Q: An antibody Fv, VH paired with VL, is set against a peptidase, and substitutions are tried in steps, each on the best design so far. Which surface of the target does it cover at the outset? These are the sequences, with residues counted straight along each chain.
Target peptidase: MIKSFGHRALKRLYEQDDGSRLPQDMVPRIAAILAALDSAGSPQDLDRPSLRLHPLKGKRQGKWAVTVRANWRITFSMSDGNAFDVDFEDYH
Starting antibody: VH: QVQLVQSGAEVKKPGASVKLSCKASGYTRKNYYIHWVRQAPGQSLEWLGWIAMKKDKTQYSQKFQDRVTITRDTSARTSYMELSSLRSGDTAVYFCAREIRIGIPRGIDYWGKGTLVTVSS VL: DIQMTQSPDSLAVSLGERATINCKSSQSLYSPELGIIFLAWYQQKPGQPPKVLIYWADFRFSGVPDRFSASGSGTDFTLTISSLQAADVAVYYCHQNYSSTVTFGQGTKVEIK

Predicted complex (target, then binder):
């Protein structure tokens, strides 16, 4: 399950199936990533080529990132089969 | 934890109708659909339809659309399935089953224990 | 409606050996837009309701043992049990949810030889 969010629009999509606060062309892809996180037992369950799963380093050590599109990422941490601090970020 | 509590077994005569209930225990903030799926003794799974529990959407199998009605009571977290014009071929276990919907279909993640409906003369 | 055809109808496999189940759809279940194949696999043991194993053709649901794996493309799909255990004796169903109207395959019975 996803237990916490760093992004209110992601929480709205996850809980209410309402993507109106997100970029509309990315909503289906974001929804797919959230659905995969919801059922994942570990970060490795998202280890797919199109997602480009990778661990974050330095001050963000212990977090992971997957690619939504272009420079846009979903970042998260996982513990005991649950996802935490799920966020939606633009990397430049 | 989710549980889907289904109503008790039914014995019906041909030509009658049956209305089955399926109550979801436990709260979830996530949107979900309830599917109705039946299985005749020794046979395959056969989908009847689904209803969205938090949106006004329903879909029916083309084979059953003239005889099946799926409804909900959102406050009771209950779905109902009514099958009319019963015939002996409708003897089956009728499952209700939950699919969490986070924007797109994924799969049916929890199944009730089923309700046996027997249609005999 | 999208027709789902499984093969074989039944198979017997020795304990610890590989079991392979095939499923074919009458049309593609692949969304190029999402990069998702809308196919799921279910296990049904005698006297029990079905249980989900796999979604989106090859994503394992949480709590499903890693001896279960799946693959597929477009219209042809495979469920594999890498080392059959006694607990894996069941009927296995494929299921498409590409269309708003859902269909199941006819099932494949797996037994111990």
């Amino acid at each position: 399950m996803i237990k916490s969010f760093g992004h209110r629009a992601l929480k709205r999509l996850y809980e209410q199936d309402d993507g109106s606060r997100l970029p509309q062309d990315m909503v289906p892809r974001i929804a797919a990533i959230l659905a995969a996180l919801d059922s994942a037992g570990s970060p490795q369950d998202l280890d797919r080529p199109s997602l480009r799963l990778h661990p974050l380093k330095g001050k963000r050590q212990g977090k992971w990132a997957v690619t939504v599109r272009a420079n846009w990422r979903i970042t998260f941490s996982m513990s005991d089969g649950n996802a935490f601090d799920v966020d939606f970020e633009d990397y430049h | 934890q989710v549980q889907l509590v289904q109503s008790g077994a039914e014995v019906k005569k041909p030509g009658a109708s049956v209305k089955l209930s399926c109550k979801a225990s436990g709260y979830t903030r996530k949107n979900y659909y309830i599917h109705w799926v039946r299985q005749a003794p020794g046979q395959s799974l056969e989908w009847l339809g689904w209803i969205a529990m938090k949106k006004d959407k329903t879909q029916y199998s083309q084979k059953f659309q003239d005889r099946v009605t799926i409804t909900r009571d959102t406050s009771a977290r209950t779905s109902y399935m009514e099958l009319s014009s019963l015939r002996s071929g409708d003897t089956a276990v009728y499952f209700c089953a939950r699919e969490i919907r986070i924007g797109i279909p994924r799969g049916i993640d929890y199944w009730g224990k089923g309700t046996l409906v027997t249609v005999s003369s | 409606d999208i027709q789902m055809t499984q093969s074989p109808d039944s198979l017997a496999v020795s304990l610890g050996e590989r079991a392979t189940i095939n499923c074919k759809s009458s049309q593609s279940l692949y969304s190029p837009e999402l990069g998702i194949i809308f196919l799921a696999w279910y296990q049904q043991k005698p006297g029990q309701p079905p249980k989900v194993l796999i979604y989106w053709a090859d994503f394992r649901f949480s709590g499903v043992p890693d001896r279960f794996s799946a693959s597929g493309s477009g219209t042809d799909f495979t469920l594999t049990i890498s080392s059959l255990q006694a607990a894996d004796v069941a009927v296995y169903y494929c299921h498409q949810n590409y269309s708003s109207t859902v269909t199941f395959g006819q099932g494949t019975k797996v037994e111990i030889k």

A: It covers a mostly helical face. Structures and outcomes here are all computed; none is measured. One side of this face is acidic, with target E15, D17 and D38 near Y14. In the starting model, VH R29 pairs with E15, K30 with D38, K55 with D17 and R106 with D38. The middle is small and greasy: target A32, L34 and A35 meet VH I102 and I104 and VL W56. On the far side VL takes over, with L34 on target P28, Y55 and S62 at S39, and D58 in a salt bridge with target R48.

Q: Step 1 is I100L in CDR-H3 of VH. Any predicted binding penalty from it?

A: None; the prediction is a bonus. I100 has no steady contact, and L100 only grazes target D38. Around it, VH R29 and N31 gain hydrogen bonds to the backbone of target Y14, while the salt bridges from R29 to E15 and K30 to D38 disappear. That mixed exchange doesn't clearly explain the gain. I100L joins the working design.

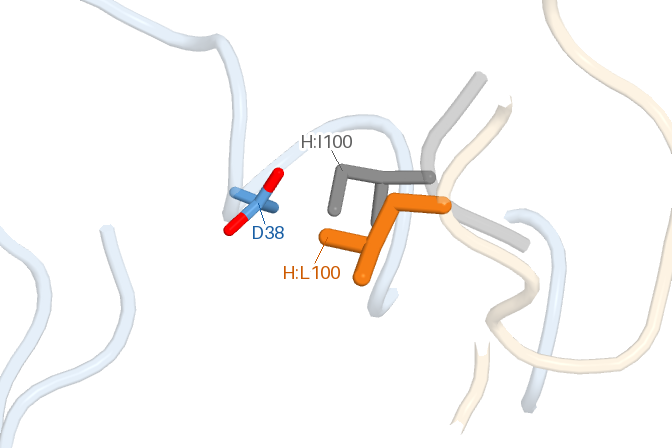
VH I100L beside target D38, with the old side chain gray, the new one orange and the target blue. Only one of the repeated predictions is pictured each time, with dashes for its possible hydrogen bonds; the text counts only contacts that most of the models share.

Q: Step 2 combines R29L in CDR-H1 of VH with three VL substitutions: I36L in CDR-L1, Y55L in the framework and S62T in CDR-L2. Is the result a weaker binder?

A: Not weaker, just equivalent, as predicted. L29 still packs on target Y14 and E15 but loses R29's hydrogen bonds to Y14. L55 gives up Y55's hydrogen bond to target S39, while T62 settles more firmly on that same serine. L36 grazes A32 as I36 did. The losses and gains may roughly cancel. The working design stays as it was.

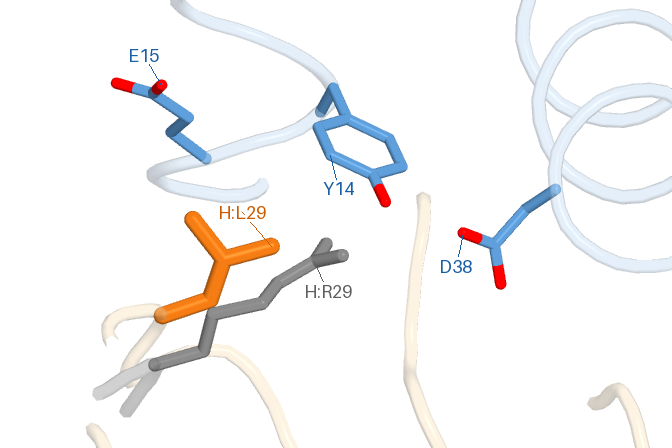
VH R29L near target Y14, E15 and D38.

Q: Step 3 puts N31D (CDR-H1) and R101G (CDR-H3) in VH, with L34F (CDR-L1) and S62I (CDR-L2) in VL. Is the binder improved?

A: It appears not; predicted binding worsens greatly, and the model no longer places the antibody reliably. Before, VH N31 bonds to the backbone of target Y14 and packs on E15 and Q16, and VL L34 packs on P28. R101 and S62 touch the target only lightly. D31 would bring negative charge towards target E15 and D17, a plausible source of repulsion, but four substitutions together can't be separated. None is kept.

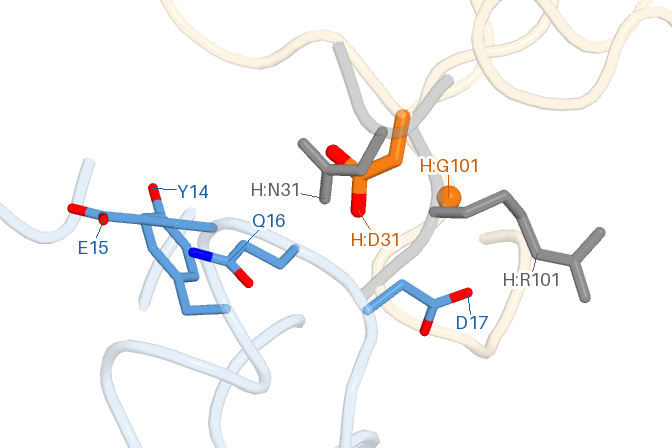
VH N31D and R101G near target Y14, E15, Q16 and D17.

Q: Step 4 is R60T alone, in CDR-L2 of VL. Any predicted penalty?

A: None, and no bonus either. R60 only brushes target S39, and T60 does the same. With so little contact to lose, a neutral prediction is unsurprising. R60 stays.

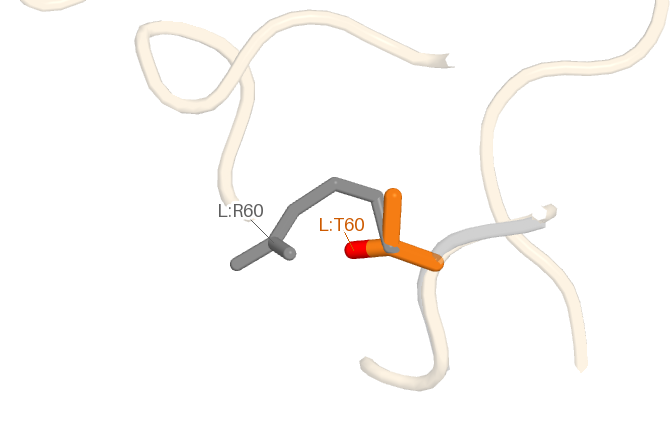
VL R60T, with no target residue close enough to be drawn.

Q: Step 5 takes R101K and G103N in CDR-H3 of VH, plus D58A and F59Y in CDR-L2 of VL. Does that make a weaker binder?

A: Yes, a much weaker one by prediction, with no dependable placement on the target. In the working design, the backbone of G103 bonds to target D17, D58 forms a salt bridge with R48, and F59 packs on A36 and R48. Alanine cannot carry D58's charge, which may contribute, but the four changes are not tested apart. All are dropped.

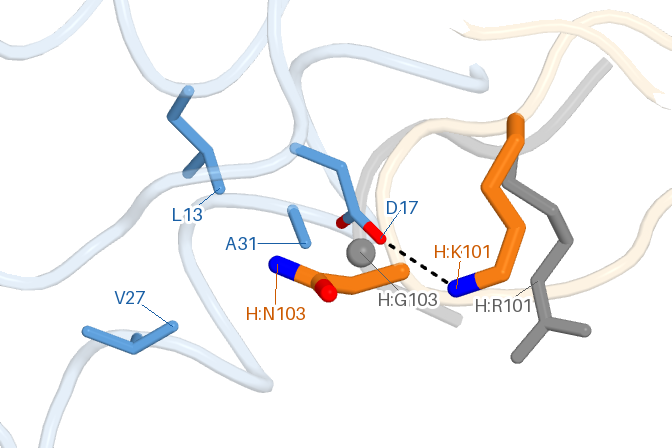
VH G103N and R101K near target L13, D17, V27 and A31.

Q: Step 6 is Y55F in the framework and F59W in CDR-L2, both in VL. Is the binder improved?

A: It appears so, on the predictions. F55 loses the hydrogen bond to target S39 but still packs there. W59 packs on A36 and R48, just as F59 did. Tryptophan's larger aromatic surface may help, though the pair shares the credit. Both are carried forward.

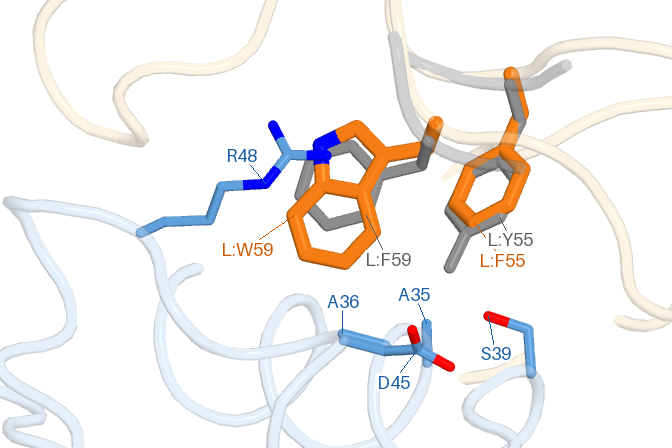
VL F59W and Y55F near target A35, A36, S39, D45 and R48.

Q: Step 7 has N31K (CDR-H1), G103I and I104E (both CDR-H3) in VH, with D58Q (CDR-L2) in VL. Any predicted penalty?

A: Yes, a large one, and the predicted placement becomes too uncertain to read. The contacts at stake are N31's with target Y14, E15, Q16 and D17, G103's backbone bond to D17, I104's packing on A32, and D58's salt bridge with R48. Glutamine is polar but uncharged, so it can't replace that last one. Which change does the damage remains open, and none is retained.

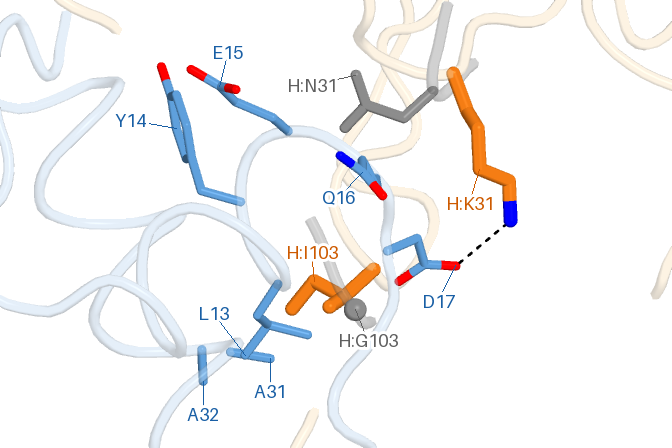
VH N31K and G103I near target L13, Y14, E15, Q16, D17, A31 and A32.

Q: Step 8 tries I104E again, now with R106K, both in CDR-H3 of VH. Is this a weaker binder?

A: Not weaker; stronger, the predictions say. E104 loses I104's packing on target A32 and makes no steady contact. K106 keeps R106's hydrogen bond to the backbone of A35, packs on that alanine and bonds to S39, but gives up the salt bridge with D38. Lysine's new contacts may offset that loss; the pair isn't separated. Both join the working design.

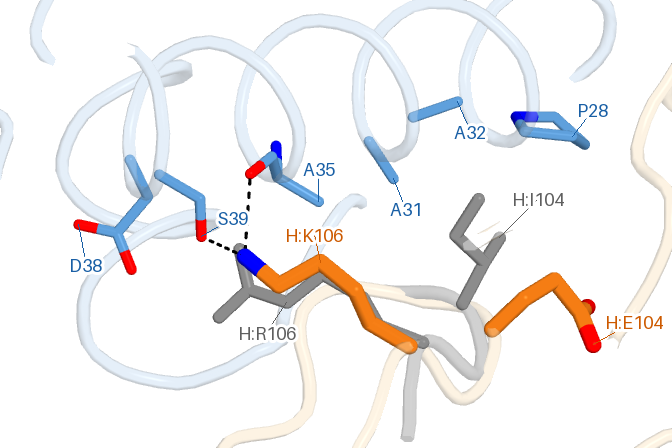
VH R106K and I104E near target P28, A31, A32, A35, D38 and S39.

Q: Step 9 is G103L in CDR-H3 of VH with F55Y in the VL framework, which restores the starting tyrosine. Is the binder improved?

A: It appears not; binding is predicted to be far worse, with no trustworthy arrangement left. G103 had offered its backbone to target D17, and F55 had packed on S39. Tyrosine 55 was accommodated in the starting design, so the contacts don't explain so large a fall. Neither change is kept.

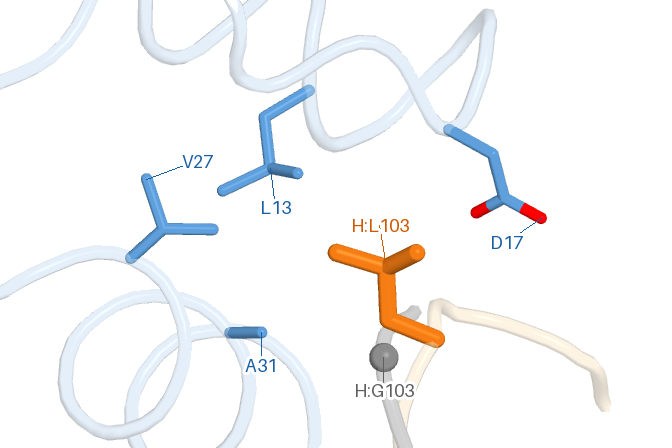
VH G103L near target L13, D17, V27 and A31.

Q: Step 10 returns to G103L, adding P105V and G107I, all in CDR-H3 of VH, and E33Y in CDR-L1 of VL. Any predicted penalty?

A: None; it's a predicted bonus. L103 keeps the backbone hydrogen bond to target D17 and adds packing on L13 and D17. V105 now packs on A31 and A32, I107 on A35, and VL Y33 on P28, where their predecessors had no steady contact. The antibody also shifts: VH Y27 reaches M1, and N31 and K55 both engage D17. More nonpolar contact probably helps, but the four share the credit. All are carried forward.

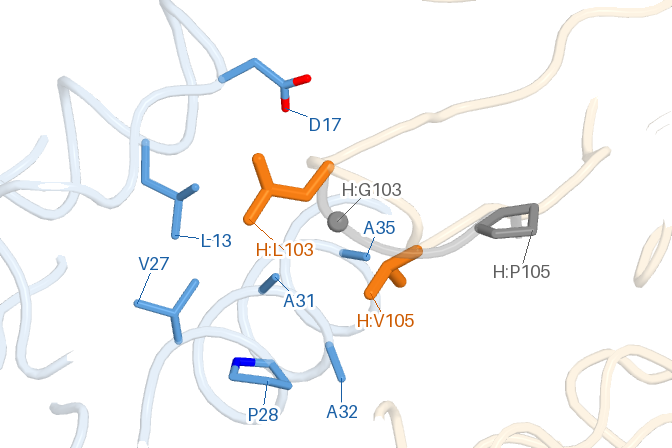
VH G103L and P105V near target L13, D17, V27, P28, A31, A32 and A35.

Q: Step 11 is Y27M alone, in CDR-H1 of VH. Does it weaken the binder?

A: Not by prediction; it's just equivalent. Y27 packs on target M1 and D38 and hydrogen-bonds to D38. M27 keeps only the packing on M1. Methionine can't make tyrosine's hydrogen bond, yet the predicted cost is nil, so that bond seems to matter little. Y27 stays.

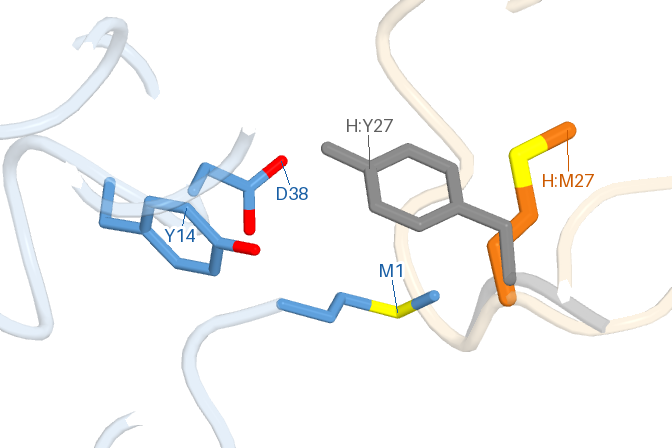
VH Y27M near target M1, Y14 and D38.

Q: Step 12 pairs G26F in CDR-H1 of VH with W59E in CDR-L2 of VL. Is the binder improved?

A: It appears not; predicted binding worsens. Residue 26 grazes target M1 either way. E59 gains a salt bridge with R48 but loses W59's packing on A36 and L51, and D58's own salt bridge with R48 vanishes. A charged side chain is probably a poor substitute for a broad aromatic one here, though the two changes came together. The working design is unchanged.

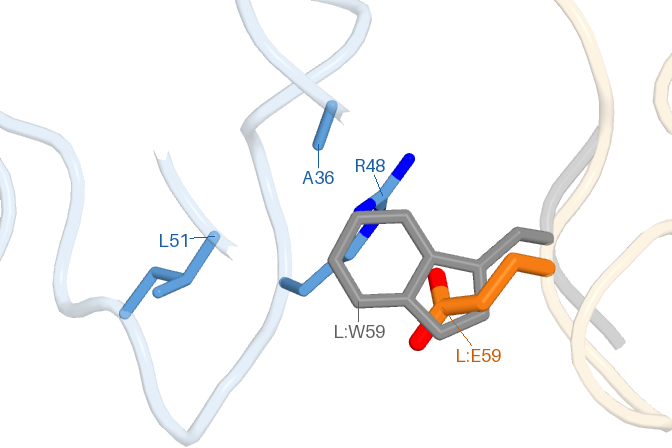
VL W59E near target A36, R48 and L51.

Q: Step 13 is Y33W in CDR-L1 and S62D in CDR-L2, both in VL. Any predicted penalty?

A: Yes, a penalty. W33 packs on target P28 just as Y33 does. S62 had bonded to the backbone of G41 and to D45; D62 instead makes a backbone bond to S39 and packs on A40 and G41. Adding an acid near target D45 may be unfavorable, but the pair isn't separated. Neither is kept.

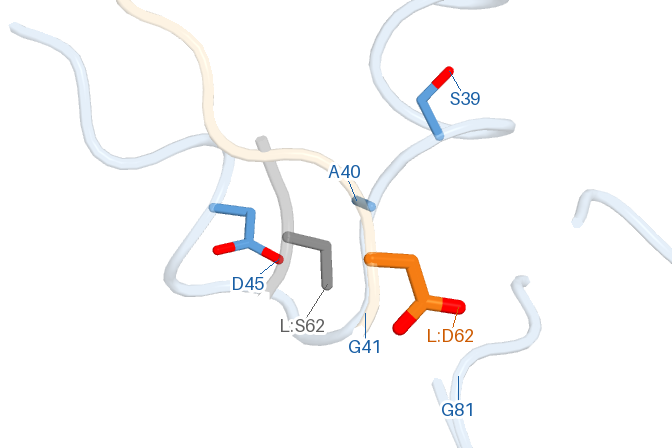
VL S62D near target S39, A40, G41, D45 and G81.

Q: Step 14 is R29Y in CDR-H1 of VH and D58K in CDR-L2 of VL. Is this a weaker binder?

A: Yes, a weaker one, as modelled. R29 bonds to the backbone of target Y14 and packs on it; Y29 finds no steady contact. K58 replaces D58's salt bridge with a backbone bond to R48, leaving two positive side chains close together. That repulsion could contribute, alongside the loss at 29. Both originals remain.

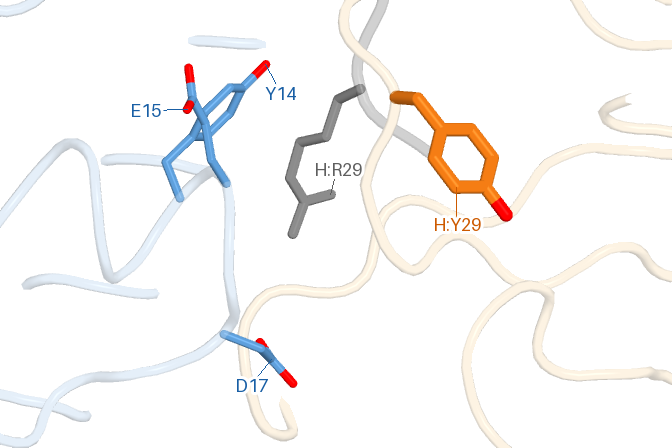
VH R29Y near target Y14, E15 and D17.

Q: Step 15 is I37T alone, in CDR-L1 of VL. Is the binder improved?

A: It appears not; nothing is predicted to change. Neither I37 nor T37 makes steady contact with the target, which fits the neutral result. I37 stays.

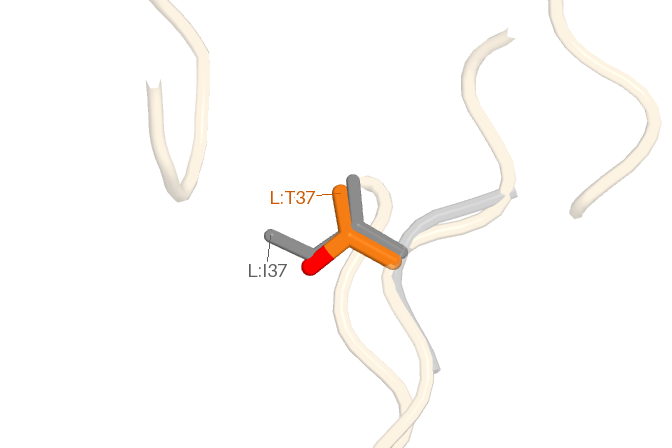
VL I37T, with no target residue close enough to be drawn.

Q: Step 16 has R29D (CDR-H1), I102L and V105I (both CDR-H3) in VH, with F61V (CDR-L2) in VL. Any predicted penalty?

A: Yes, a large one. D29 loses R29's contacts with target Y14 and puts negative charge near an acidic area, which may repel. L102 keeps most of I102's packing but loses A35, I105 still packs on A31 and A32, and V61 gives up only a light touch on S39. Blame can't be assigned within the set. All four are dropped.

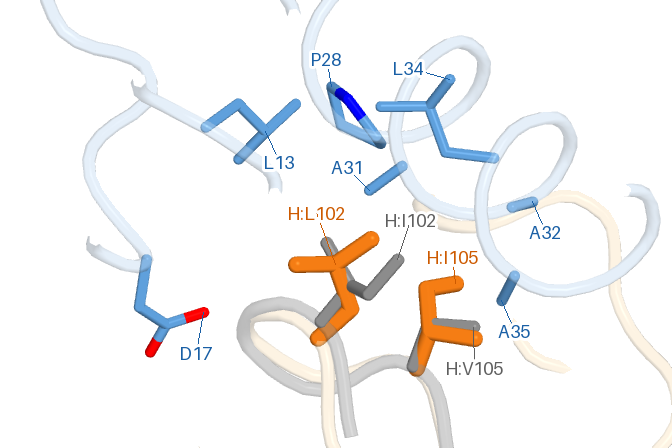
VH I102L and V105I near target L13, D17, P28, A31, A32, L34 and A35.

Q: Step 17 takes R29G (CDR-H1) and L100Y (CDR-H3) in VH, with Y33W (CDR-L1) and D58Y (CDR-L2) in VL. Does it weaken the binder?

A: Yes, a weaker binder is predicted. G29 loses R29's contacts with target Y14. Y100 keeps L100's packing on A35 and D38 and even adds a hydrogen bond to D38, while W33 still packs on P28. Y58 packs on R48 but, being uncharged, can't restore D58's salt bridge. The losses at 29 and 58 may outweigh the gain at 100. Nothing is carried forward.

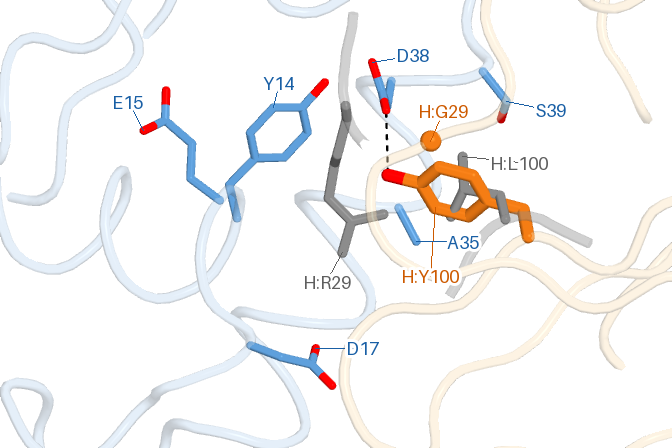
VH L100Y and R29G near target Y14, E15, D17, A35, D38 and S39.

Q: Which design ends up best?

A: The one reached at step 10, predicted to be far better than the start. It carries I100L, G103L, I104E, P105V, R106K and G107I in VH, and E33Y, Y55F and F59W in VL.
Final antibody: VH: QVQLVQSGAEVKKPGASVKLSCKASGYTRKNYYIHWVRQAPGQSLEWLGWIAMKKDKTQYSQKFQDRVTITRDTSARTSYMELSSLRSGDTAVYFCARELRILEVKIIDYWGKGTLVTVSS VL: DIQMTQSPDSLAVSLGERATINCKSSQSLYSPYLGIIFLAWYQQKPGQPPKVLIFWADWRFSGVPDRFSASGSGTDFTLTISSLQAADVAVYYCHQNYSSTVTFGQGTKVEIK

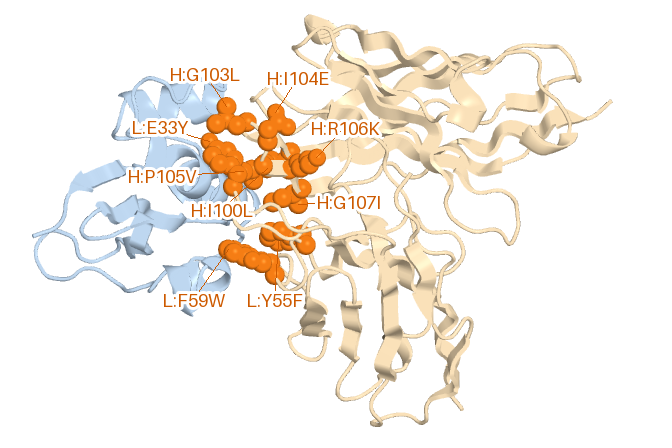
The whole final complex, target pale blue and binder pale orange, with side chains that differ from the start shown as orange spheres.

Q: What, then, does this target want from a binder?

A: The predictions favor a greasy CDR-H3 over the target's alanine-rich centre: L100, I102, L103, V105 and I107 together cover L13, A31, A32, L34 and A35. At the acidic side they favor VH K55 paired with D17, and R29 on Y14. Tyrosine, aspartate and glycine at 29 all appear in weaker sets, though leucine was neutral in an earlier one.

On the VL side, position 58 wants an acid for target R48: alanine, glutamine, lysine and tyrosine each came in a losing set, never alone. Position 59 favors a broad aromatic over A36, R48 and L51, and Y33 suits P28. S62 suits G41 and D45, where an acid looks risky. Avoid adding negative charge beside E15 and D17, or positive charge beside R48. VL 37 and 60 look freer, since a single substitution at each was neutral. Most other lessons rest on combined changes, so they are leads to test one at a time.